Designing a minibinder against a Bacillaceae ABM domain-containing protein

The target is an ABM domain-containing protein from Bacillaceae; the sequence shown may be one domain of it.

Target sequence: MTAHFTSGTTEFLRQLKAKEQAKIWVFEGPEGALAYTEEPNAANFTTPRTYERVTGTGDLPEEGYIAINNIPVTDEGRPIFEDVFKRRAGKIDQTPGFKALRVLRPKSGNTYLVLTAWESKQHFEDWKKSEAFQHAHKKDSNQPKKPPFSAGPAYVTTYQIDVEE

Starting binder, 70 residues: GEEPSEEEEEEFERLKEEFFEMLDEYMANGGNDPELFLQQLKLLQFMMEQFPGFEGEVFMLLMRMLFFNQ

Predicted complex (target, then binder):
Amino acid sequence: MTAHFTSGTTEFLRQLKAKEQAKIWVFEGPEGALAYTEEPNAANFTTPRTYERVTGTGDLPEEGYIAINNIPVTDEGRPIFEDVFKRRAGKIDQTPGFKALRVLRPKSGNTYLVLTAWESKQHFEDWKKSEAFQHAHKKDSNQPKKPPFSAGPAYVTTYQIDVEE
Amino acid sequence: GEEPSEEEEEEFERLKEEFFEMLDEYMANGGNDPELFLQQLKLLQFMMEQFPGFEGEVFMLLMRMLFFNQ
Repeated sequence: MTAHFTSGTTEFLRQLKAKEQAKIWVFEGPEGALAYTEEPNAANFTTPRTYERVTGTGDLPEEGYIAINNIPVTDEGRPIFEDVFKRRAGKIDQTPGFKALRVLRPKSGNTYLVLTAWESKQHFEDWKKSEAFQHAHKKDSNQPKKPPFSAGPAYVTTYQIDVEE
Repeated sequence: GEEPSEEEEEEFERLKEEFFEMLDEYMANGGNDPELFLQQLKLLQFMMEQFPGFEGEVFMLLMRMLFFNQ
């Protein structure tokens, strides 16, 4: 199973989605828009970035919020990274507003994508603020809320699913 | 699934604390230490193998590791 992305203006990607028979989502974010498809062929994307699905659950919704974690993984780490996701128990599936997970292996380079789909941005933000995410903050007691910003190798990008009309 | 014993629950909590100590170190290095990331993955994998009743909790620790950098 494959997944494909291409970048473009929202208008261009809407036109691509409208003319292709393949199922295409358009993700709109602060730094631009992406078209996304899970069809075997890249749905005639001009410069596709292609991934293999390692694992996943749920169905991407017609509308909602997308968070993609971009994670460089060393060669030694790749089988371990994939194994821990394949052992997944369904606890995130029980999270309010969770819709889908996709763990995507790059065909070139070393950056995996962990894509999550949510009913809304607030559901994603609420999940991030759960007690599980707050453990390190409580342990450090009286620390500033914001961790020190650093340019790490991993980063998260976020999008709204574009709704036609 | 299996109900965890009190002893299993205590050991799992000790390993969780170890994981958060490693995560704190990883974050203190700016989230840019691939060897420490690999060690965290190995700890998570070990916890899943040893504590099948806690796989859901370990998965959420994995998700925390991935999204906490942001």

Every structure and every binding outcome described here was computed, not measured in a laboratory.

Trial 1. The variant Q45F/F67S changes the middle of the binder's helix 2 and the end of its helix 3, and it is a poorer predicted binder than the template, here the starting binder. In the template, Gln45 lies against the target's Ile80 and Val84 and hydrogen-bonds to Asp83, while Phe67 fills a mostly nonpolar patch formed by the target's Ala67, Asn69, Phe124, Trp127 and Val156. The variant's modelled interface is too uncertain for its new contacts to be read. Serine is small and polar, so it probably cannot fill the space Phe67 occupied, but the mutations came together and neither can be blamed alone. The template stays.

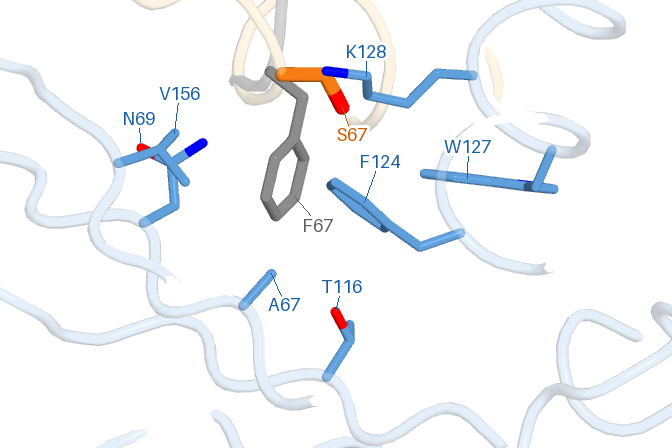
F67S, with the old side chain in gray, the new one in orange and the target's Ala67, Asn69, Thr116, Phe124, Trp127, Lys128 and Val156 in blue. Throughout, dashed lines are the polar contacts of just the one model drawn; the text counts only contacts that most of the models share.

Trial 2. Y26F/L62Y pairs a mutation in helix 1 with one in helix 3, and the pair is predicted to be damaging. Residue 26 has no lasting contact with the target as either tyrosine or phenylalanine. At position 62, leucine sits against the target's Val84 and Phe85; tyrosine keeps both, adds Phe81 and hydrogen-bonds through its side chain to that residue's backbone. Elsewhere, the binder's Glu49 loses its salt bridge with the target's Arg87. That lost charge pairing may outweigh what the tyrosine gains. The template is unchanged.

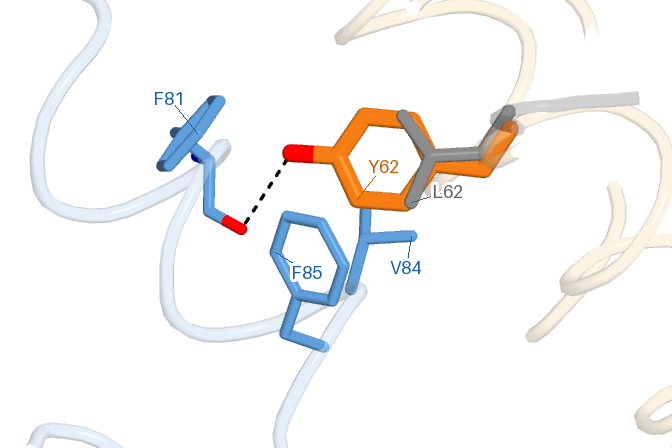
L62Y beside the target's Phe81, Val84 and Phe85.

Trial 3. In E17D/M60V, one acidic residue replaces another in helix 1 and a shorter nonpolar side chain replaces methionine in helix 3; the variant is predicted to be tolerated, with binding about equal to the template's. Glu17 only grazes the target's His135, and Asp17 has no steady partner. Met60 rests on the target's Lys91, Ile92 and Trp127, whereas Val60 meets Glu131 instead. The binder's Gly30 also gains a backbone-to-backbone hydrogen bond with the target's Gly152, which might offset the contacts lost at position 60. With no clear gain, the template is kept.

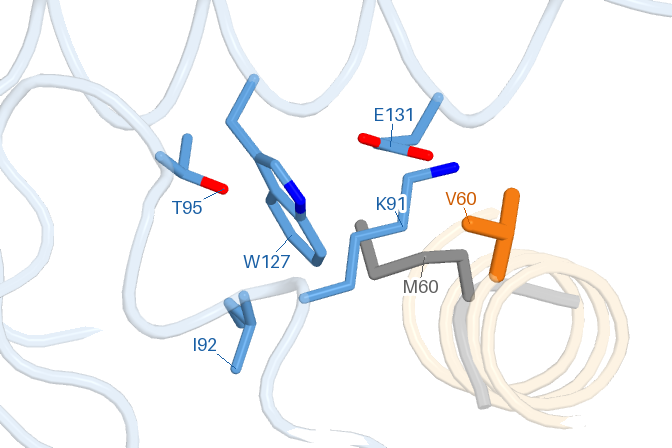
M60V beside the target's Lys91, Ile92, Thr95, Trp127 and Glu131.

Trial 4. F37P/L66M alters helix 2 near its start and helix 3 near its end, and as a binder it is predicted to be worse than the template. Phe37 lies against the target's Ile71; Pro37 touches Pro148 and Phe149 instead. Met66 preserves the backbone hydrogen bond that Leu66 makes to the target's Asn69, stays against Ile71 and Phe85, and adds Phe81 and Phe149. Since position 66 loses nothing visible, the likelier cost is the replacement of a broad aromatic ring by the smaller proline, although the pair was never separated. The template does not change.

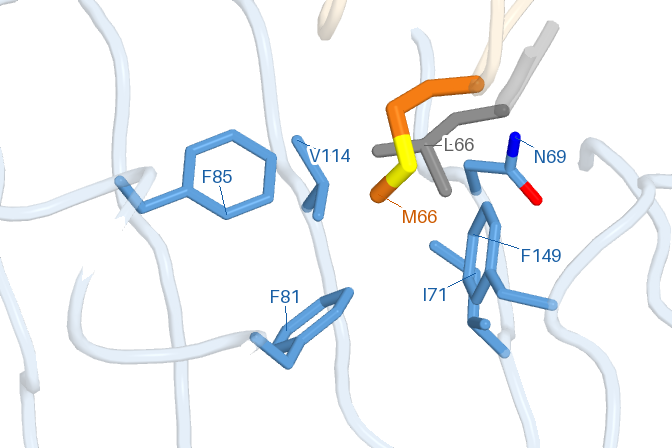
L66M beside the target's Asn69, Ile71, Phe81, Phe85, Val114 and Phe149.

Trial 5. F67W, a single mutation at the end of helix 3, is predicted to be advantageous. Like Phe67, Trp67 lies against the target's Ala67, Asn69, Phe124, Trp127 and Val156, and it also reaches Ile68 and Val114. Nearby, the binder's Leu66 now touches the target's Phe81. Tryptophan is larger than phenylalanine and still aromatic, so it probably covers more of this largely nonpolar patch. Because nothing else was changed, the predicted gain belongs to this mutation. F67W becomes the new template.

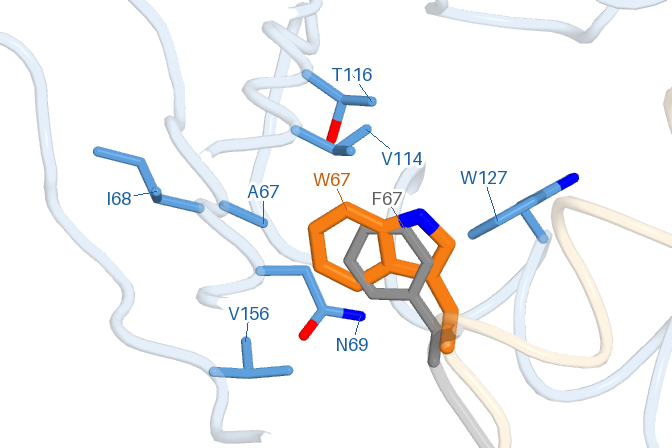
F67W beside the target's Ala67, Ile68, Asn69, Val114, Thr116, Trp127 and Val156.

Trial 6. E21R/N32R places arginine in helix 1 and in the loop between helices 1 and 2, and the prediction is no real change in binding. Glu21 has only a faint contact with the target's Lys138, and Arg21 has no steady one. Asn32 sits against the target's Pro153; Arg32 remains there and also meets Gly152. Neither of those target residues has a charged side chain, so the new arginine probably finds little use for its charge. The template stays as it was.

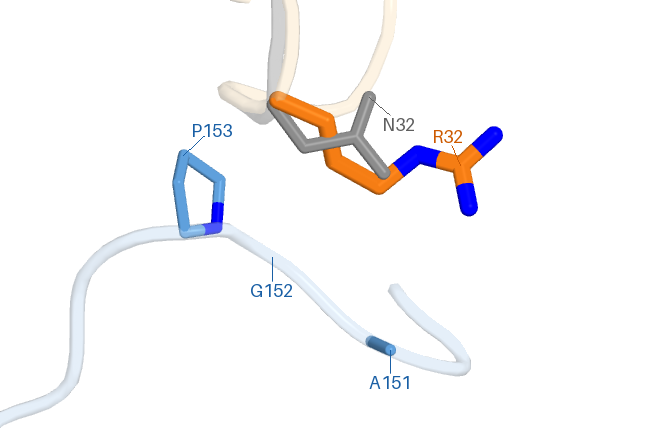
N32R beside the target's Ala151, Gly152 and Pro153.

Trial 7. F20Y/L38I makes a conservative swap in helix 1 and another in helix 2, and together they are predicted to be tolerated. Tyr20 keeps Phe20's contacts with the target's His135 and Lys138. Leu38 touches the target's Glu76, and Ile38 touches Gly77 as well. The binder's Leu41 gains the target's Ile80, but Lys42 loses its salt bridge with Glu76 and Met60 loses Trp127. Both new side chains closely resemble the old ones in size, which fits the small effect. The template is retained.

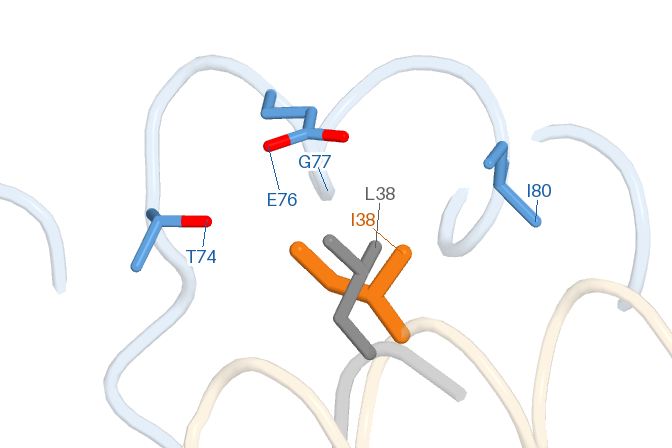
L38I beside the target's Thr74, Glu76, Gly77 and Ile80.

Trial 8. L38Y, alone in helix 2, is predicted to be damaging. Tyr38 touches more of the target than Leu38 did, adding Gly77 and Ile80 to Glu76. The surroundings suffer, however: the binder's Lys42 loses its salt bridge with the target's Glu76, Met60 loses Trp127, and Arg64 loses Glu131. The likely reason is bulk, with the larger side chain gaining contacts of its own while disturbing its neighbors'. The template is not replaced.

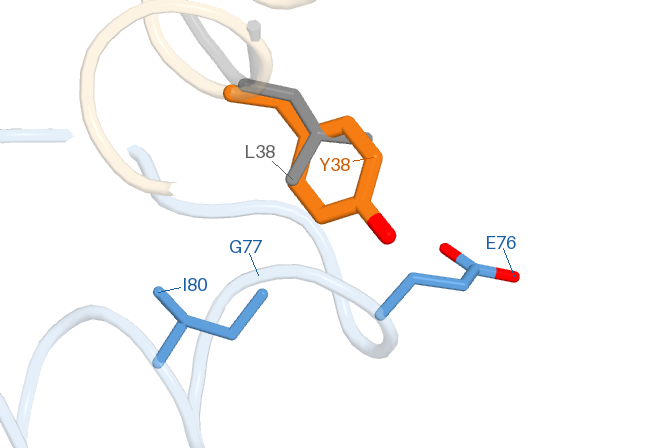
L38Y beside the target's Glu76, Gly77 and Ile80.

Trial 9. F37L/E55M joins a mutation in helix 2 to one at the start of helix 3, and it makes a poorer predicted binder than the template. Phe37 lies firmly against the target's Ile71, whereas Leu37 only brushes Ile71 and Pro72. Glu55 forms a salt bridge with the target's Arg87; Met55 still touches that arginine but, being uncharged, cannot pair with it. A new contact between the binder's Asp24 and the target's Lys139 does not make up the difference. Either loss could matter, and the pair does not show which. The template remains in place.

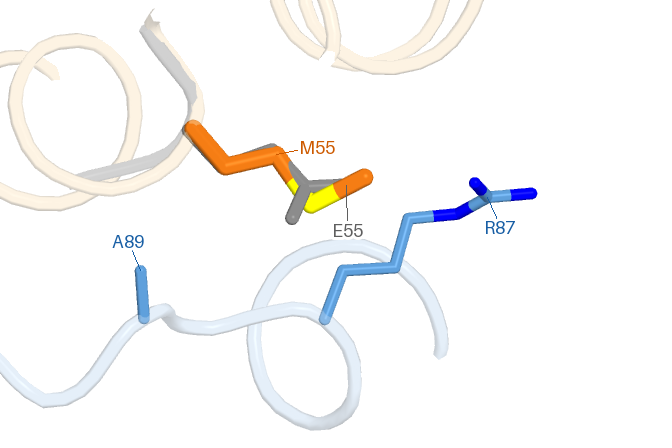
E55M beside the target's Arg87 and Ala89.

Trial 10. F37H/L38W changes neighboring residues in helix 2, and binding is predicted to be far worse. In the template, Phe37 meets the target's Ile71 and Leu38 meets Glu76. The variant's modelled interface is too uncertain to say where either new side chain goes. One plausible factor is that histidine is more polar than phenylalanine and so suits Ile71 less well, but the much bulkier tryptophan arrived with it, and the harm cannot be divided between them. The template is untouched.

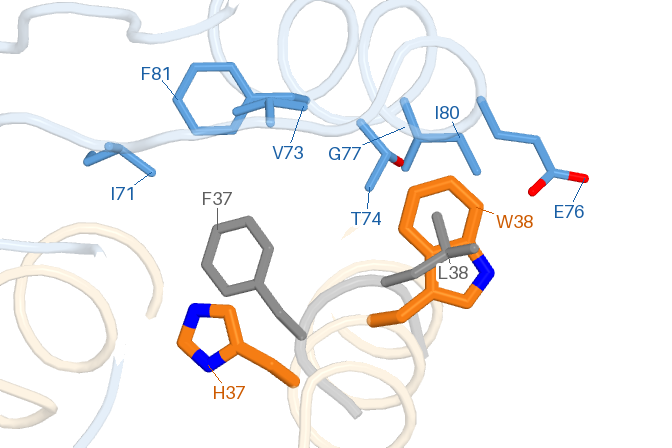
F37H and L38W beside the target's Ile71, Val73, Thr74, Glu76, Gly77, Ile80 and Phe81.

Trial 11. K42S/Q70I changes helix 2 and the binder's last residue, and the combination is predicted to be damaging. Lys42 forms a salt bridge with the target's Glu76 and lies along Ile80; Ser42 keeps only a faint contact with Ile80. Residue 70 has no steady contact in either form. The binder's Leu66 also loses the target's Phe81. Serine is short and uncharged, so it can replace neither the lysine's charge nor its reach, which is a likely cause though not an isolated one. The template carries on unchanged.

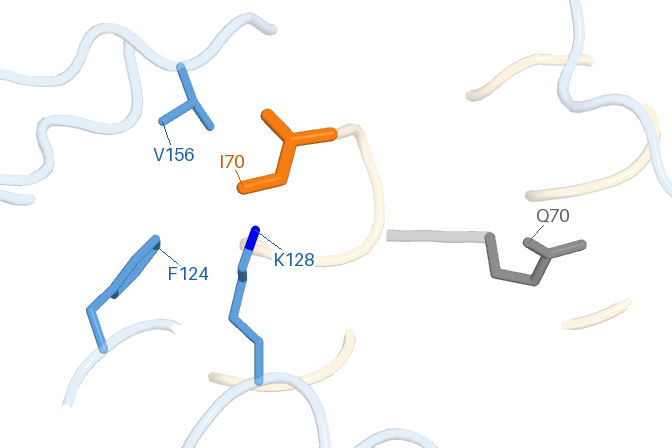
Q70I near the target's Phe124, Lys128 and Val156, with the old binder laid onto the new pose.

Trial 12. F20M/M48Y puts methionine in helix 1 and tyrosine in helix 2, and its predicted binding is about level with the template's. Met20 keeps Phe20's contact with the target's His135 but drops Lys138. Tyr48 stays against the target's Val84 and Arg87, as Met48 did, and its side chain adds a hydrogen bond to the backbone of Val84. Meanwhile the binder's Leu66 loses Phe81. These small gains and losses may simply cancel. The template holds.

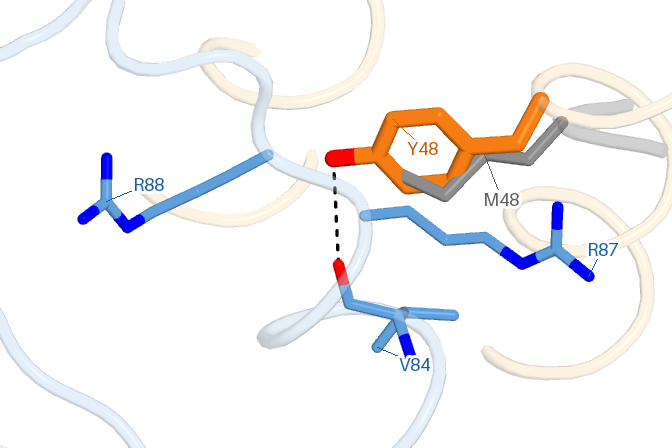
M48Y beside the target's Val84, Arg87 and Arg88.

Trial 13. M27V/M60E replaces a methionine in helix 1 and another in helix 3, and the variant is a better predicted binder than the template. Met27 touches the target's Phe149, while Val27 has only a slight contact with Gln143. Met60 rests on the target's Lys91, Ile92 and Trp127; Glu60 gives up the last two but forms a salt bridge with Lys91. The backbone of the binder's Gln70 also gains a hydrogen bond to the target's Lys128. The negative charge opposite Lys91 is a reasonable source of the gain, but M27V came with it and may share the credit. This variant, which keeps Trp67, is the new template.

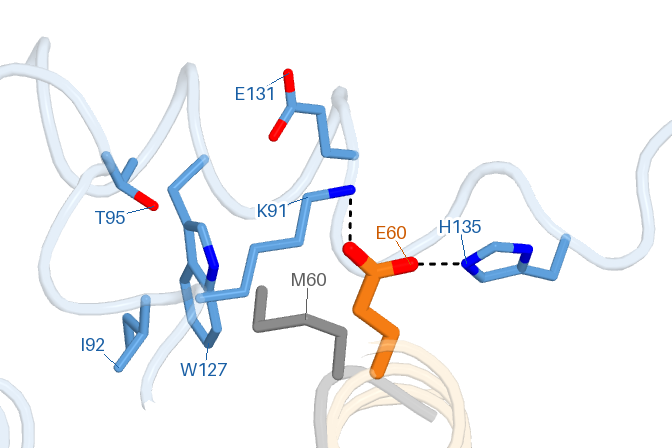
M60E beside the target's Lys91, Ile92, Thr95, Trp127, Glu131 and His135.

Trial 14. G56D, a single mutation near the start of helix 3, is predicted to be tolerated without improving binding. Gly56 has a marginal contact with the target's Ala89, while Asp56 lies against Lys91. The binder's Leu44 also picks up the target's Val84. Although aspartate and lysine carry opposite charges, no salt bridge appears in the model, perhaps because Glu60 already engages that lysine. The template is left alone.

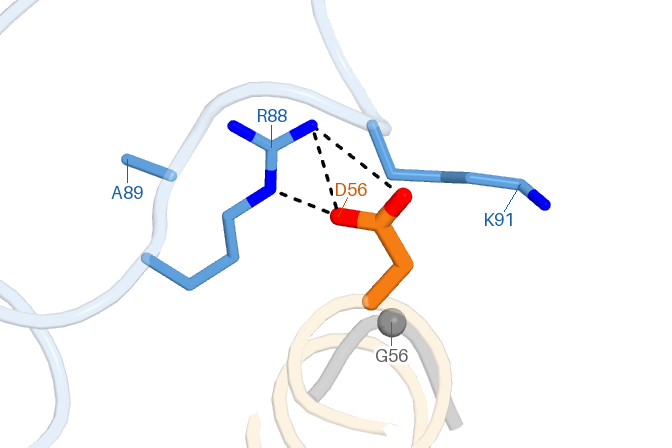
G56D beside the target's Arg88, Ala89 and Lys91.

Trial 15. F59L, again a single mutation in helix 3, is predicted to weaken binding. Phe59 lies against the target's Phe85, Arg88 and Ile92. Leu59 keeps Phe85 but exchanges the others for Ala89 and Gly90. The binder's Leu41 gains Gly77, while the backbone hydrogen bond from Gln70 to the target's Lys128 disappears. Since leucine still finds partners, the contacts do not clearly explain the result. The template is kept.

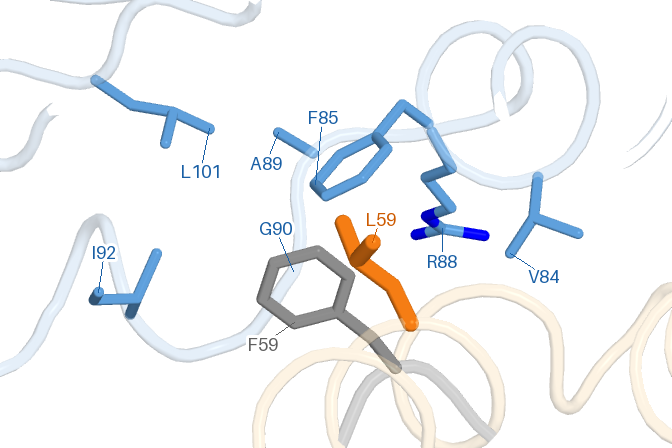
F59L beside the target's Val84, Phe85, Arg88, Ala89, Gly90, Ile92 and Leu101.

Trial 16. L38V/Q40M changes nearby residues in helix 2, and the pair is predicted to be advantageous. Leu38 touches the target's Glu76; Val38 does too, and adds Gly77. Residue 40 has no steady contact with the target as either glutamine or methionine. A compact, nonpolar side chain probably fits well beside Glu76 and Gly77, but Q40M could contribute in a way the contacts do not show. The variant becomes the new template, adding Val38 and Met40 to the mutations already carried.

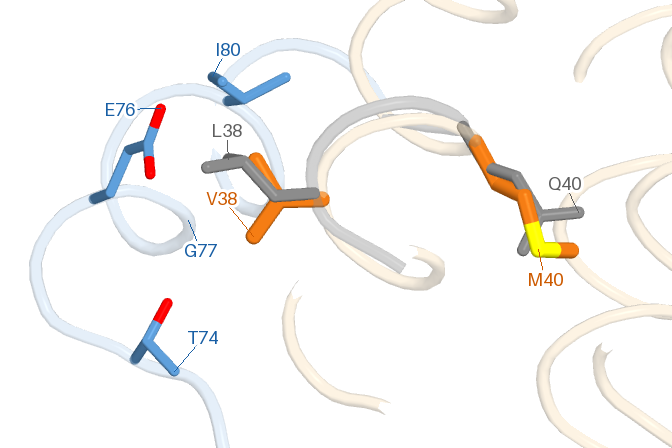
L38V and Q40M near the target's Thr74, Glu76, Gly77 and Ile80.

Trial 17. Q45R/F59G combines a mutation in helix 2 with one in helix 3, and predicted binding stays about the same. Gln45 touches the target's Ile80 and hydrogen-bonds to Asp83; Arg45 keeps only Ile80. Phe59 lies against the target's Phe85, Gly90 and Ile92, whereas Gly59 has just a trace of contact with Arg88. The binder's Leu44 gains Val84 and its Met48 gains Arg88, which may compensate in part. Even so, the contacts do not fully explain why so large a loss at position 59 costs so little. The template stands.

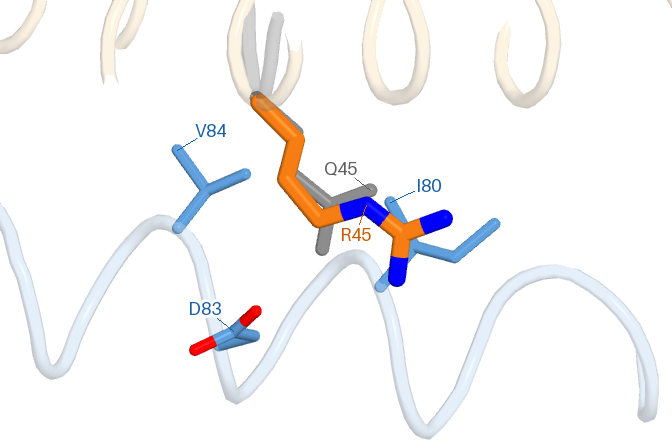
Q45R, from the variant Q45R/F59G, beside the target's Ile80, Asp83 and Val84.

Trial 18. Q45R, now without a partner, is predicted to be tolerated, neither helping nor hurting noticeably. Gln45 touches the target's Ile80 and hydrogen-bonds to Asp83. Arg45 still touches Ile80 and forms a salt bridge with Asp83. The binder's Glu49 is also no longer close to Asp83, whose like charge would repel it. One polar link to Asp83 replaces another, which may be why the prediction hardly moves. The template is not replaced.

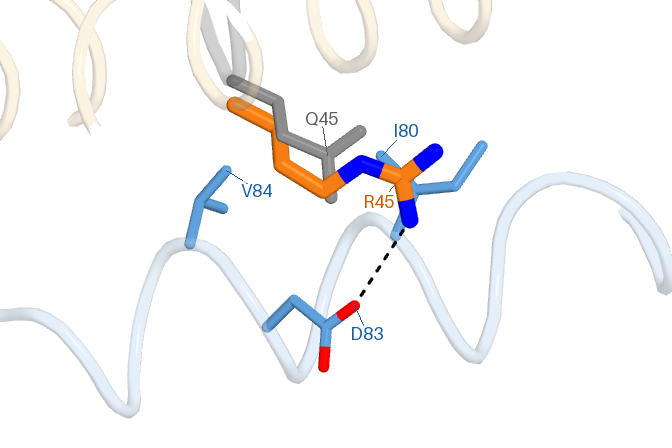
Q45R as a single mutation, beside the target's Ile80, Asp83 and Val84.

The best design overall is therefore the template set in trial 16. It carries M27V, L38V, Q40M, M60E and F67W, and it is predicted to bind far better than the starting binder.

Final binder: GEEPSEEEEEEFERLKEEFFEMLDEYVANGGNDPELFVQMLKLLQFMMEQFPGFEGEVFELLMRMLWFNQ

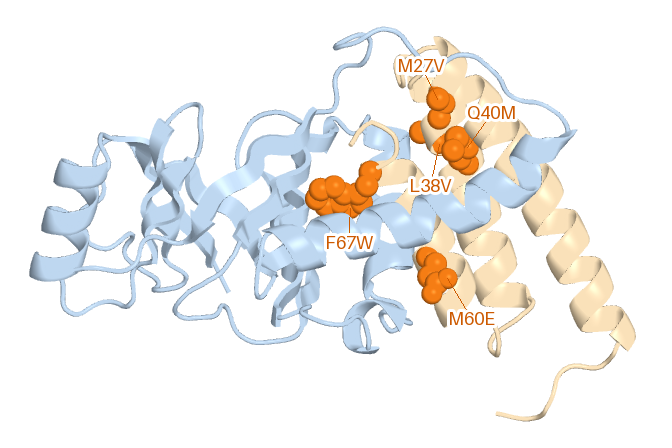
The whole final complex, with the target in pale blue, the binder in pale orange and the side chains that differ from the start as orange spheres.

What does this target want from a binder? The predictions favor a large aromatic side chain at position 67, over the target's Ala67, Asn69, Phe124, Trp127 and Val156. Tryptophan there is the clearest lesson, because it improved the prediction on its own; small, polar serine did badly, though alongside Q45F.

Helix 2 should present phenylalanine at position 37, toward the target's Ile71, Val73 and Phe81. Proline, leucine and histidine all accompanied poorer predictions, though always with a second mutation. Next to it, position 38 favors a compact, branched nonpolar residue beside Glu76 and Gly77. Valine came with a gain and isoleucine was tolerated, each in a pair, while tyrosine was damaging by itself and tryptophan was part of the worst variant.

Charge should complement the target. The predictions favor glutamate at position 60 facing Lys91, although M27V shares that evidence, and lysine at position 42 facing Glu76. Glu49 is worth keeping for its salt bridge with Arg87. At position 45, glutamine and arginine serve about equally well beside Asp83.

Leucine is the safer choice at positions 62 and 66, where the alternatives tried came in poorer pairs. Positions 20 and 48 look more forgiving, as do 32 and 56 at the edges of the interface. Position 59 is unsettled: leucine alone was damaging, yet glycine paired with Q45R was tolerated, so keeping phenylalanine is the cautious choice. Above all, the things to avoid are a small polar residue at 67, an aromatic one at 38 and the loss of charges that pair with the target's own.